# Side-chain swaps in a minibinder against a bacterial Fido domain protein

The target, a bacterial Fido domain-containing protein, has this sequence: MSLHYLTVQDILWLNLQLMKKVEDFRYADLEEATYYQYGYGSSTNLLPQAARFLTGFAKVKPFAAGNDATALIACLAFLKINGVDLAIEDAAAWFHQIKSGEHEALDAIEKAAKESHDDHHGLTPDIRATMGEFLVKYENLELETASAA

The starting design is a 69-residue minibinder: SKIKEELKEQIMPFFNKLVNYFKFDEKEAEKLESIIDAMDDPVDDDEFIDIATELLDVLFELKREQLKQ

Co-folded model of the target and the binder:
Amino acid sequence: MSLHYLTVQDILWLNLQLMKKVEDFRYADLEEATYYQYGYGSSTNLLPQAARFLTGFAKVKPFAAGNDATALIACLAFLKINGVDLAIEDAAAWFHQIKSGEHEALDAIEKAAKESHDDHHGLTPDIRATMGEFLVKYENLELETASAA
Amino acid sequence: SKIKEELKEQIMPFFNKLVNYFKFDEKEAEKLESIIDAMDDPVDDDEFIDIATELLDVLFELKREQLKQ
């Protein structure tokens, strides 16, 4: 098996960066949400795993706040460290359509998926650097989901 | 002093929750408390986030050391 996975530590770090404070959380729920990255059943497939991760995390909501933004950026980072970018114009609207059931998560991810053209230097991805790039890219997403707080 | 009180209020629940879940003993808890006590008070949110990141990394390093037993 050759997929790279985010750890609970990585996701705690991500939520910390997003929220600019230590959010309360339920550790068992966070482990469950993180576990959705892994293949279910007989095989590992990146895009189905990412779809399950995105929707499962957003449903479990392990943090007191910032769950949707954490779920989205974590999913994007999971895809990126495994060589896939998503071409999304309006990430908040895109994710809202998945959460509302208007779009199936796997179908939406498959339609947006593109091969990453960037080479990874070294054999191990720099997960925090990858998440950091998405934190910058989706800075407005955090503001929109935080409801002017 | 206000910032120091806010740090303790946020750090203590975080510390207690992870310590309890990881089932740290008194020796591990003392190491963590010593590291927290040695930290300077943050002057802004960016420094607070750096300190919280360091605390996070320390907690997981202690967990990894615990698992080597």

The site combines a helical face of the target (Q9, L12, W13, L16 and Q17), a loop (K20 to F25), and the helical residues Y27 and R128. The binder's helix 1 meets the loop and Y27, while its helix 3 lies mainly along the helical face. All structures and binding changes here come from a computational model, and none is measured. Each variant is made from, and compared with, the working design, meaning the best so far.

## 1. Y21I, I49V and A52T

The binder's Y21, in helix 1, rests on target Y27. In helix 3, I49 packs against target L16 and K20, and A52 against L16.

Predicted affinity increases, and this variant becomes the working design. All three new residues keep the same partners, and binder F48 now reaches target K21. These β-branched side chains may fit more snugly, though no single swap can be credited.

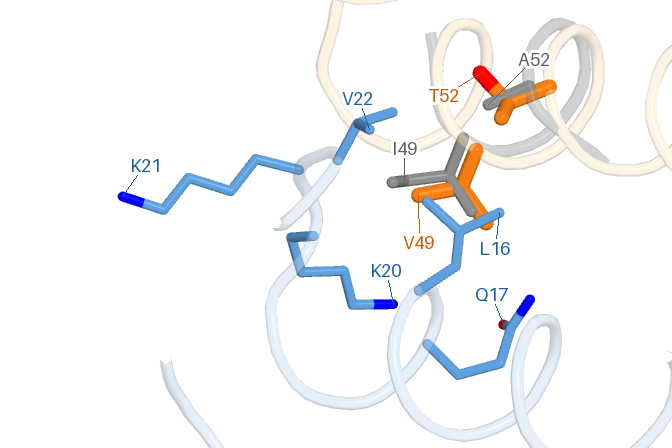
I49V and A52T near target L16, K20 and V22, with old side chains in gray, new ones in orange and target residues in blue. These views use one predicted model apiece and draw its polar contacts as dashes; a bond that most other predictions lack is treated as absent in the text.

## 2. L62V

Binder L62 lies in helix 3 and makes no lasting contact with the target.

Predicted affinity is essentially unchanged, so L62 stays. Valine makes no lasting contact either, which probably explains the indifference.

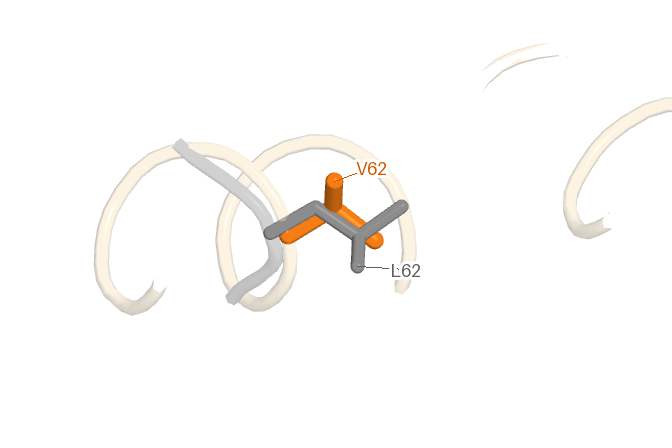
L62V, with no target residue near enough to draw.

## 3. F48L

In helix 3, the binder's F48 leans on K21 and V22 of the target loop.

This variant is a better predicted binder, and L48 is carried forward. Leucine touches only V22, but binder T52 and Q10 now pack there too, with Q10 hydrogen-bonding to its backbone. Removing the ring may let the loop settle closer.

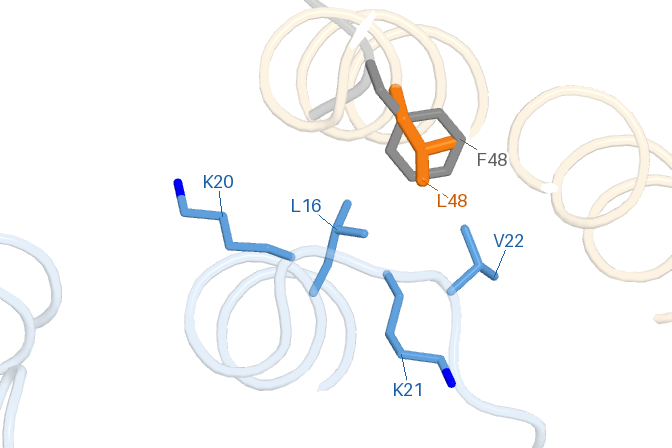
F48L beside target L16, K20, K21 and V22.

## 4. Q10M, K17D and V49M

Binder Q10 holds target V22, and V49 packs on target L16 and K20. Binder K17 forms a salt bridge with target D24, lies against F25 and hydrogen-bonds to its backbone.

The swaps are expected to reduce affinity sharply, and no reliable complex emerges. Plausibly, aspartate repels target D24, and methionine cannot supply glutamine's hydrogen bond.

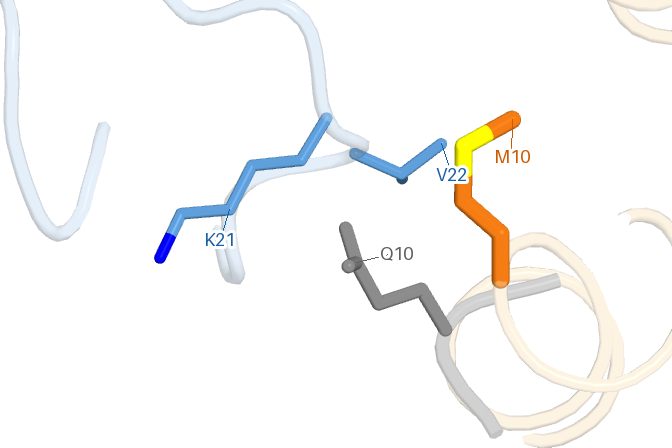
Q10M beside target K21 and V22.

## 5. F14L, D46L and R64K

The binder's F14 covers target V22 and F25, D46 grazes K20, and R64 hydrogen-bonds to Q9.

Predicted affinity decreases steeply, and the binder's placement becomes uncertain. Leucine may cover the loop less fully than a ring, and lysine offers fewer hydrogen-bonding geometries than arginine, but these effects cannot be separated.

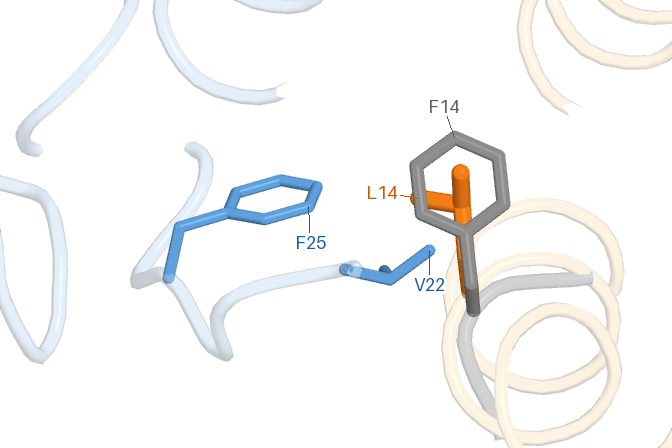
F14L beside target V22 and F25.

## 6. I21L, D46T and R64L

Binder I21 sits against target Y27, D46 brushes K20, and R64 bonds to Q9.

The result is a much poorer predicted binder. L21 still meets Y27, but T46 and L64 make no lasting contact. Binder F14 gains target L12, while Q10 and L48 release V22. Losing the Q9 bond and loosening the loop probably both contribute.

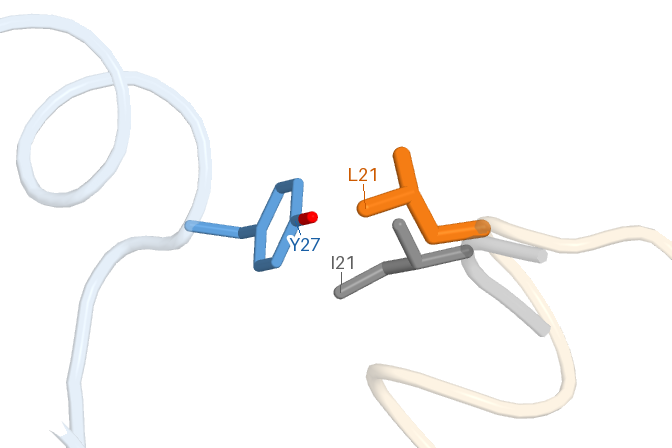
I21L against target Y27.

## 7. L48W, L56M and D57N

In the binder's helix 3, L48 touches target V22, and L56 nestles among Q9, L12 and W13. Binder D57 hydrogen-bonds to target Q9 and pairs with R128.

A large decrease in predicted affinity follows, with no dependable binding mode. Tryptophan may crowd a position where leucine is favored over phenylalanine, and neutral asparagine cannot form the salt bridge.

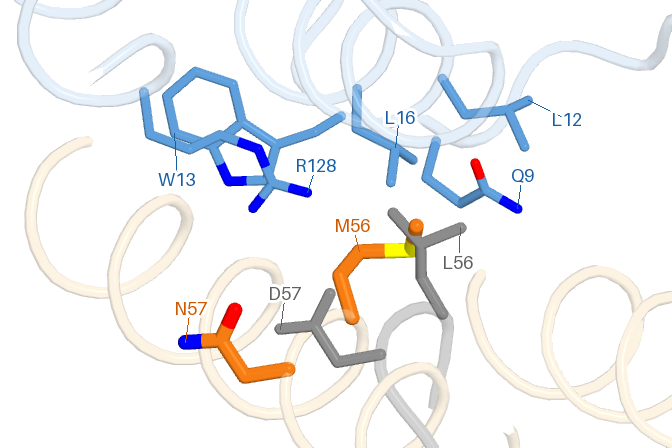
L56M and D57N near target Q9, L12, W13 and R128.

## 8. K17G, D45N and D57A

Binder K17 and D57 form salt bridges with target D24 and R128, respectively, while D45 only skims K20.

This combination is expected to reduce affinity greatly, and it cannot be placed with confidence. The likely cause is the removal of both charged partners, and glycine may also destabilize helix 1.

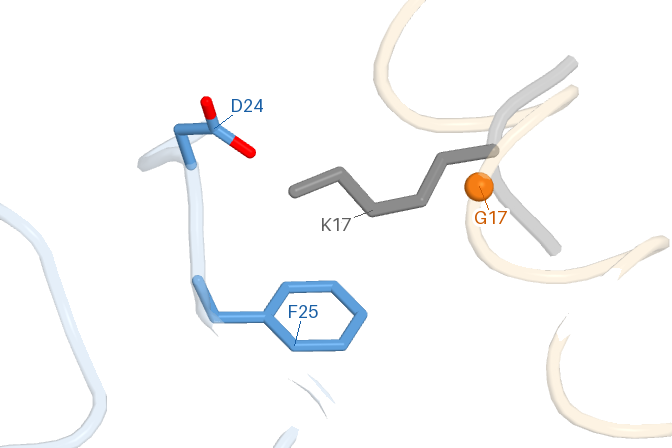
K17G beside target D24 and F25.

## 9. F14K, L18Y and D45I

Binder F14 packs on target V22 and F25, and L18 on F25 and Y27. Binder D45 has marginal contact with target K20.

Predicted affinity decreases markedly, and the modelled arrangement is unreliable. Lysine would bring charge into a hydrophobic patch, while tyrosine may be too bulky for leucine's place.

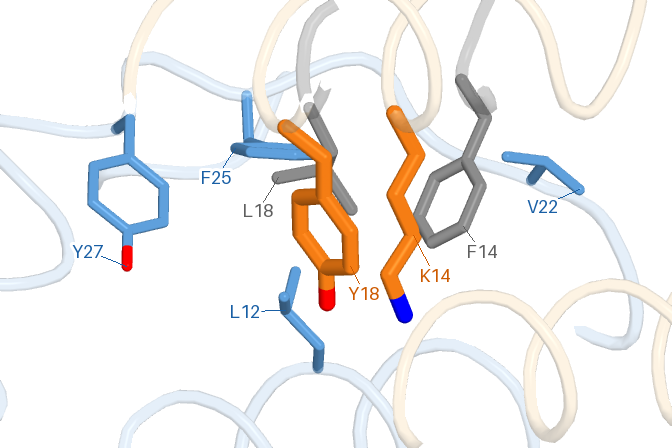
F14K and L18Y, overlaid on the working design's pose, near target V22, F25 and Y27.

## 10. L18M, I21V and V49S

The binder's L18 meets target F25 and Y27, I21 meets Y27, and V49 lies against L16 and K20.

This variant is a far poorer predicted binder. M18 and V21 keep their partners, but S49 trades its packing for a hydrogen bond to target Q17. Binder T53 gains hydrogen bonds to target W13 and Q17, while L48 and T52 leave V22. The added polar contacts apparently do not repay the lost nonpolar packing.

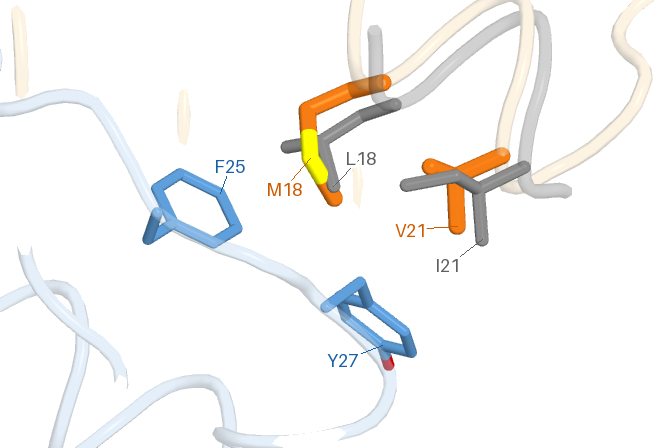
L18M and I21V beside target F25 and Y27.

## 11. D46Y, F60L and R64S

Binder D46 lies at the fringe of target K20. Farther along helix 3, F60 covers target V8, Q9 and L12, and R64 bonds to Q9.

Predicted affinity decreases substantially, leaving no convincing complex. Shorter side chains at 60 and 64 may leave this end of the target helix poorly held.

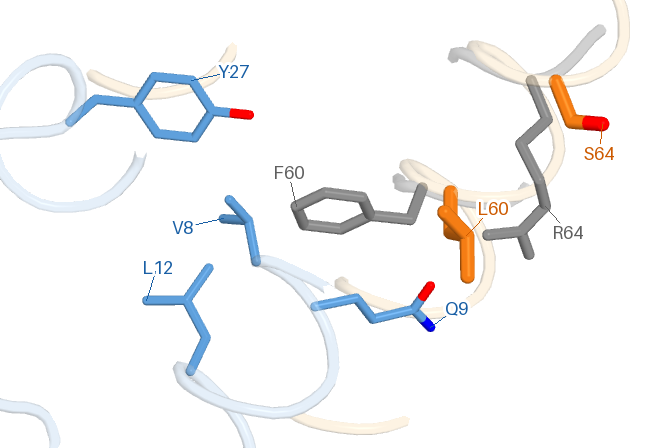
F60L and R64S, overlaid on the working design's pose, near target V8, Q9 and L12.

## 12. Q10W, F22Y and T53F

The binder's Q10 engages target V22, its F22 touches Y27, and its T53 packs on W13.

Together the swaps are expected to reduce affinity severely, and the binder finds no trustworthy position. Each adds bulk at an existing contact, so crowding is a reasonable guess.

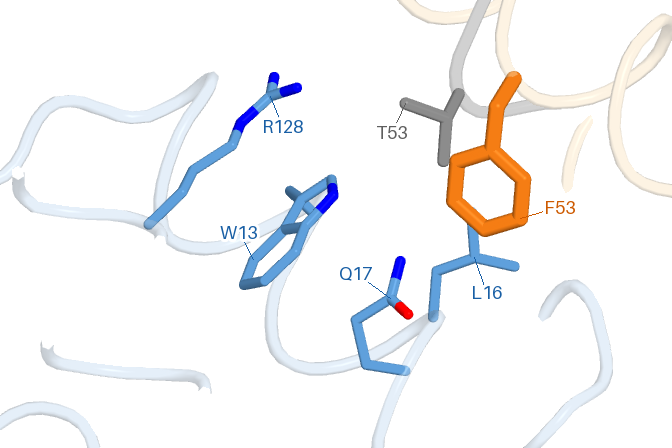
T53F, overlaid on the working design's pose, near target W13, L16 and Q17.

## 13. Q10E

Binder Q10, in helix 1, packs on target V22 and hydrogen-bonds to its backbone.

Predicted affinity decreases. E10 makes no lasting contact and binder L48 also loses V22, although D46 gains a salt bridge with target K20. Glutamate has glutamine's shape but lacks its amide hydrogens, suggesting that this position needs to donate a hydrogen bond.

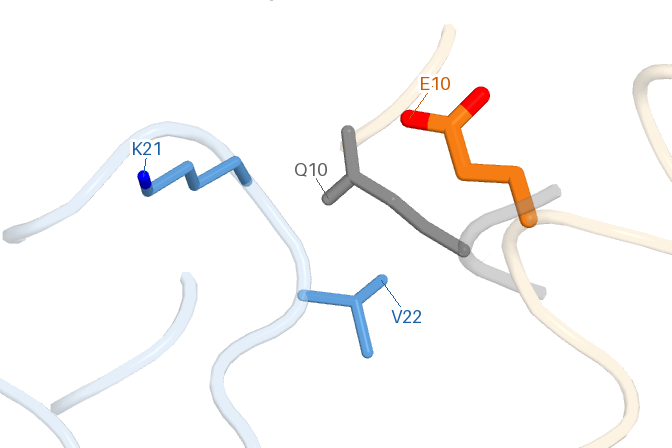
Q10E beside target K21 and V22.

## 14. K17Y, V49I and D57G

Binder K17 engages target D24 and F25, V49 contacts L16 and K20, and D57 engages Q9 and R128.

The variant is a considerably poorer predicted binder, with no well-defined placement. Isoleucine already packs at 49 in the starting design, so suspicion falls mainly on the lost charges at 17 and 57.

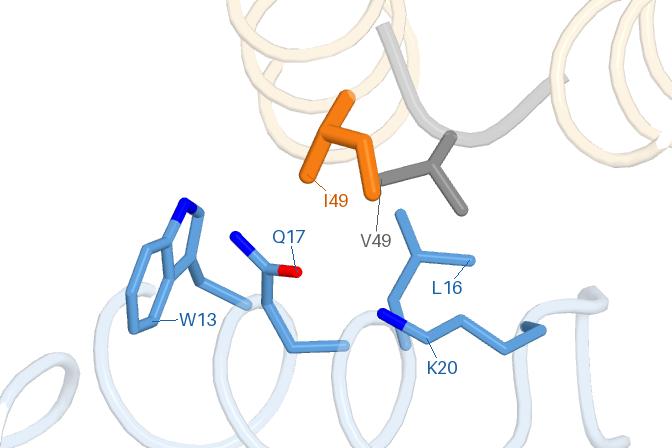
V49I near target W13, L16, Q17 and K20.

## 15. V49L, L56M and D57E

Along helix 3, binder V49 touches target L16 and K20, L56 touches Q9, L12 and W13, and D57 bonds with Q9 and R128.

These conservative swaps are expected to reduce affinity strongly. E57 preserves both polar interactions, and binder L49 and T53 gain contact with target Q17. However, M56 loses Q9, and binder Q10 and L48 part from V22. The longer side chains may shift the binder away from the loop.

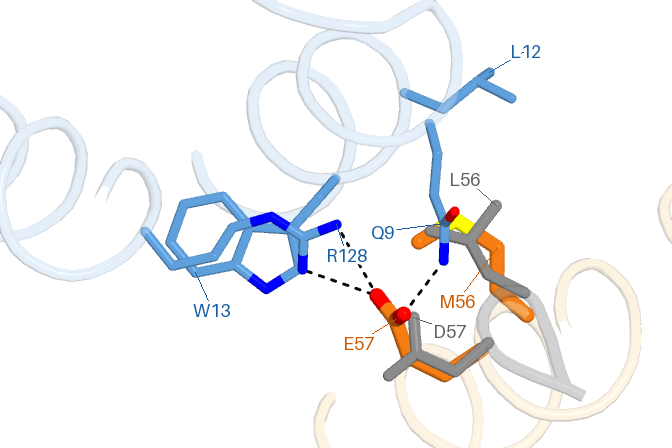
L56M and D57E near target Q9, L12, W13 and R128.

## 16. L56V

Binder L56 sits amid target Q9, L12 and W13.

Predicted affinity decreases sharply. V56 only grazes Q9 and L12 and loses W13, and a new salt bridge from binder D46 to target K20 does not compensate. Valine is probably too short to fill this space, and it also favors helices less than leucine does.

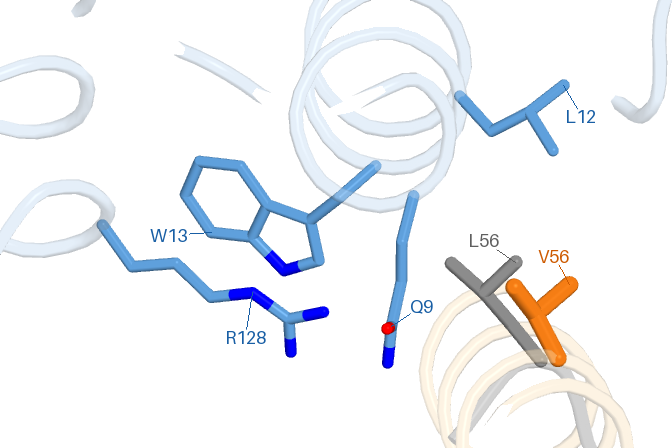
L56V near target Q9, L12, W13 and R128.

## The resulting design

The best design overall is variant 3, which carries Y21I, F48L, I49V and A52T. It is a far better predicted binder than the start, with a confidently modelled interface.

Its sequence is: SKIKEELKEQIMPFFNKLVNIFKFDEKEAEKLESIIDAMDDPVDDDELVDITTELLDVLFELKREQLKQ

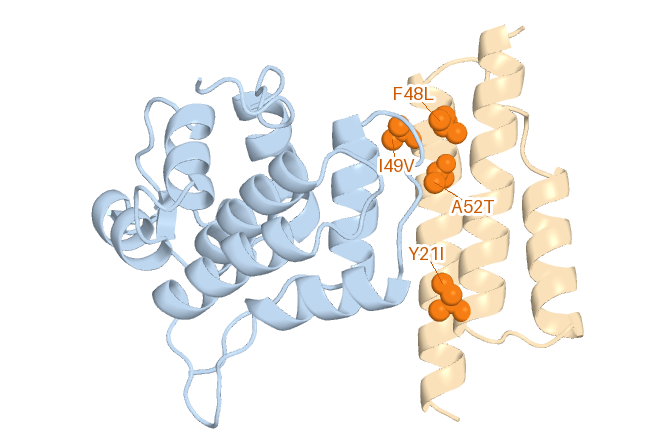
The whole final complex, with the target in pale blue, the binder in pale orange and side chains that differ from the start as orange spheres.

## What the target wants from a binder

The predictions favor closely fitted nonpolar packing with polar anchors at its edges. Single swaps give the clearest evidence: binder position 56 prefers leucine to valine against target L12 and W13, while beside V22, position 48 prefers leucine to phenylalanine and position 10 prefers glutamine to glutamate.

The remaining preferences rest on contacts and grouped swaps, so they are less certain. In helix 1, hydrophobic F14, L18, I21 and F22 cover target V22, F25 and Y27. In helix 3, compact V49, T52 and T53 suit target L16 and W13, and F60 covers V8 and L12. At the edges, positive binder K17 faces target D24, negative D57 faces R128, and R64 bonds to Q9.

The predictions argue against removing these charges, shortening L56, adding bulk at fitted contacts, or loosening the hold on target V22. Extra polar contacts with target Q17 or K20 do not make up for the accompanying losses in predicted affinity.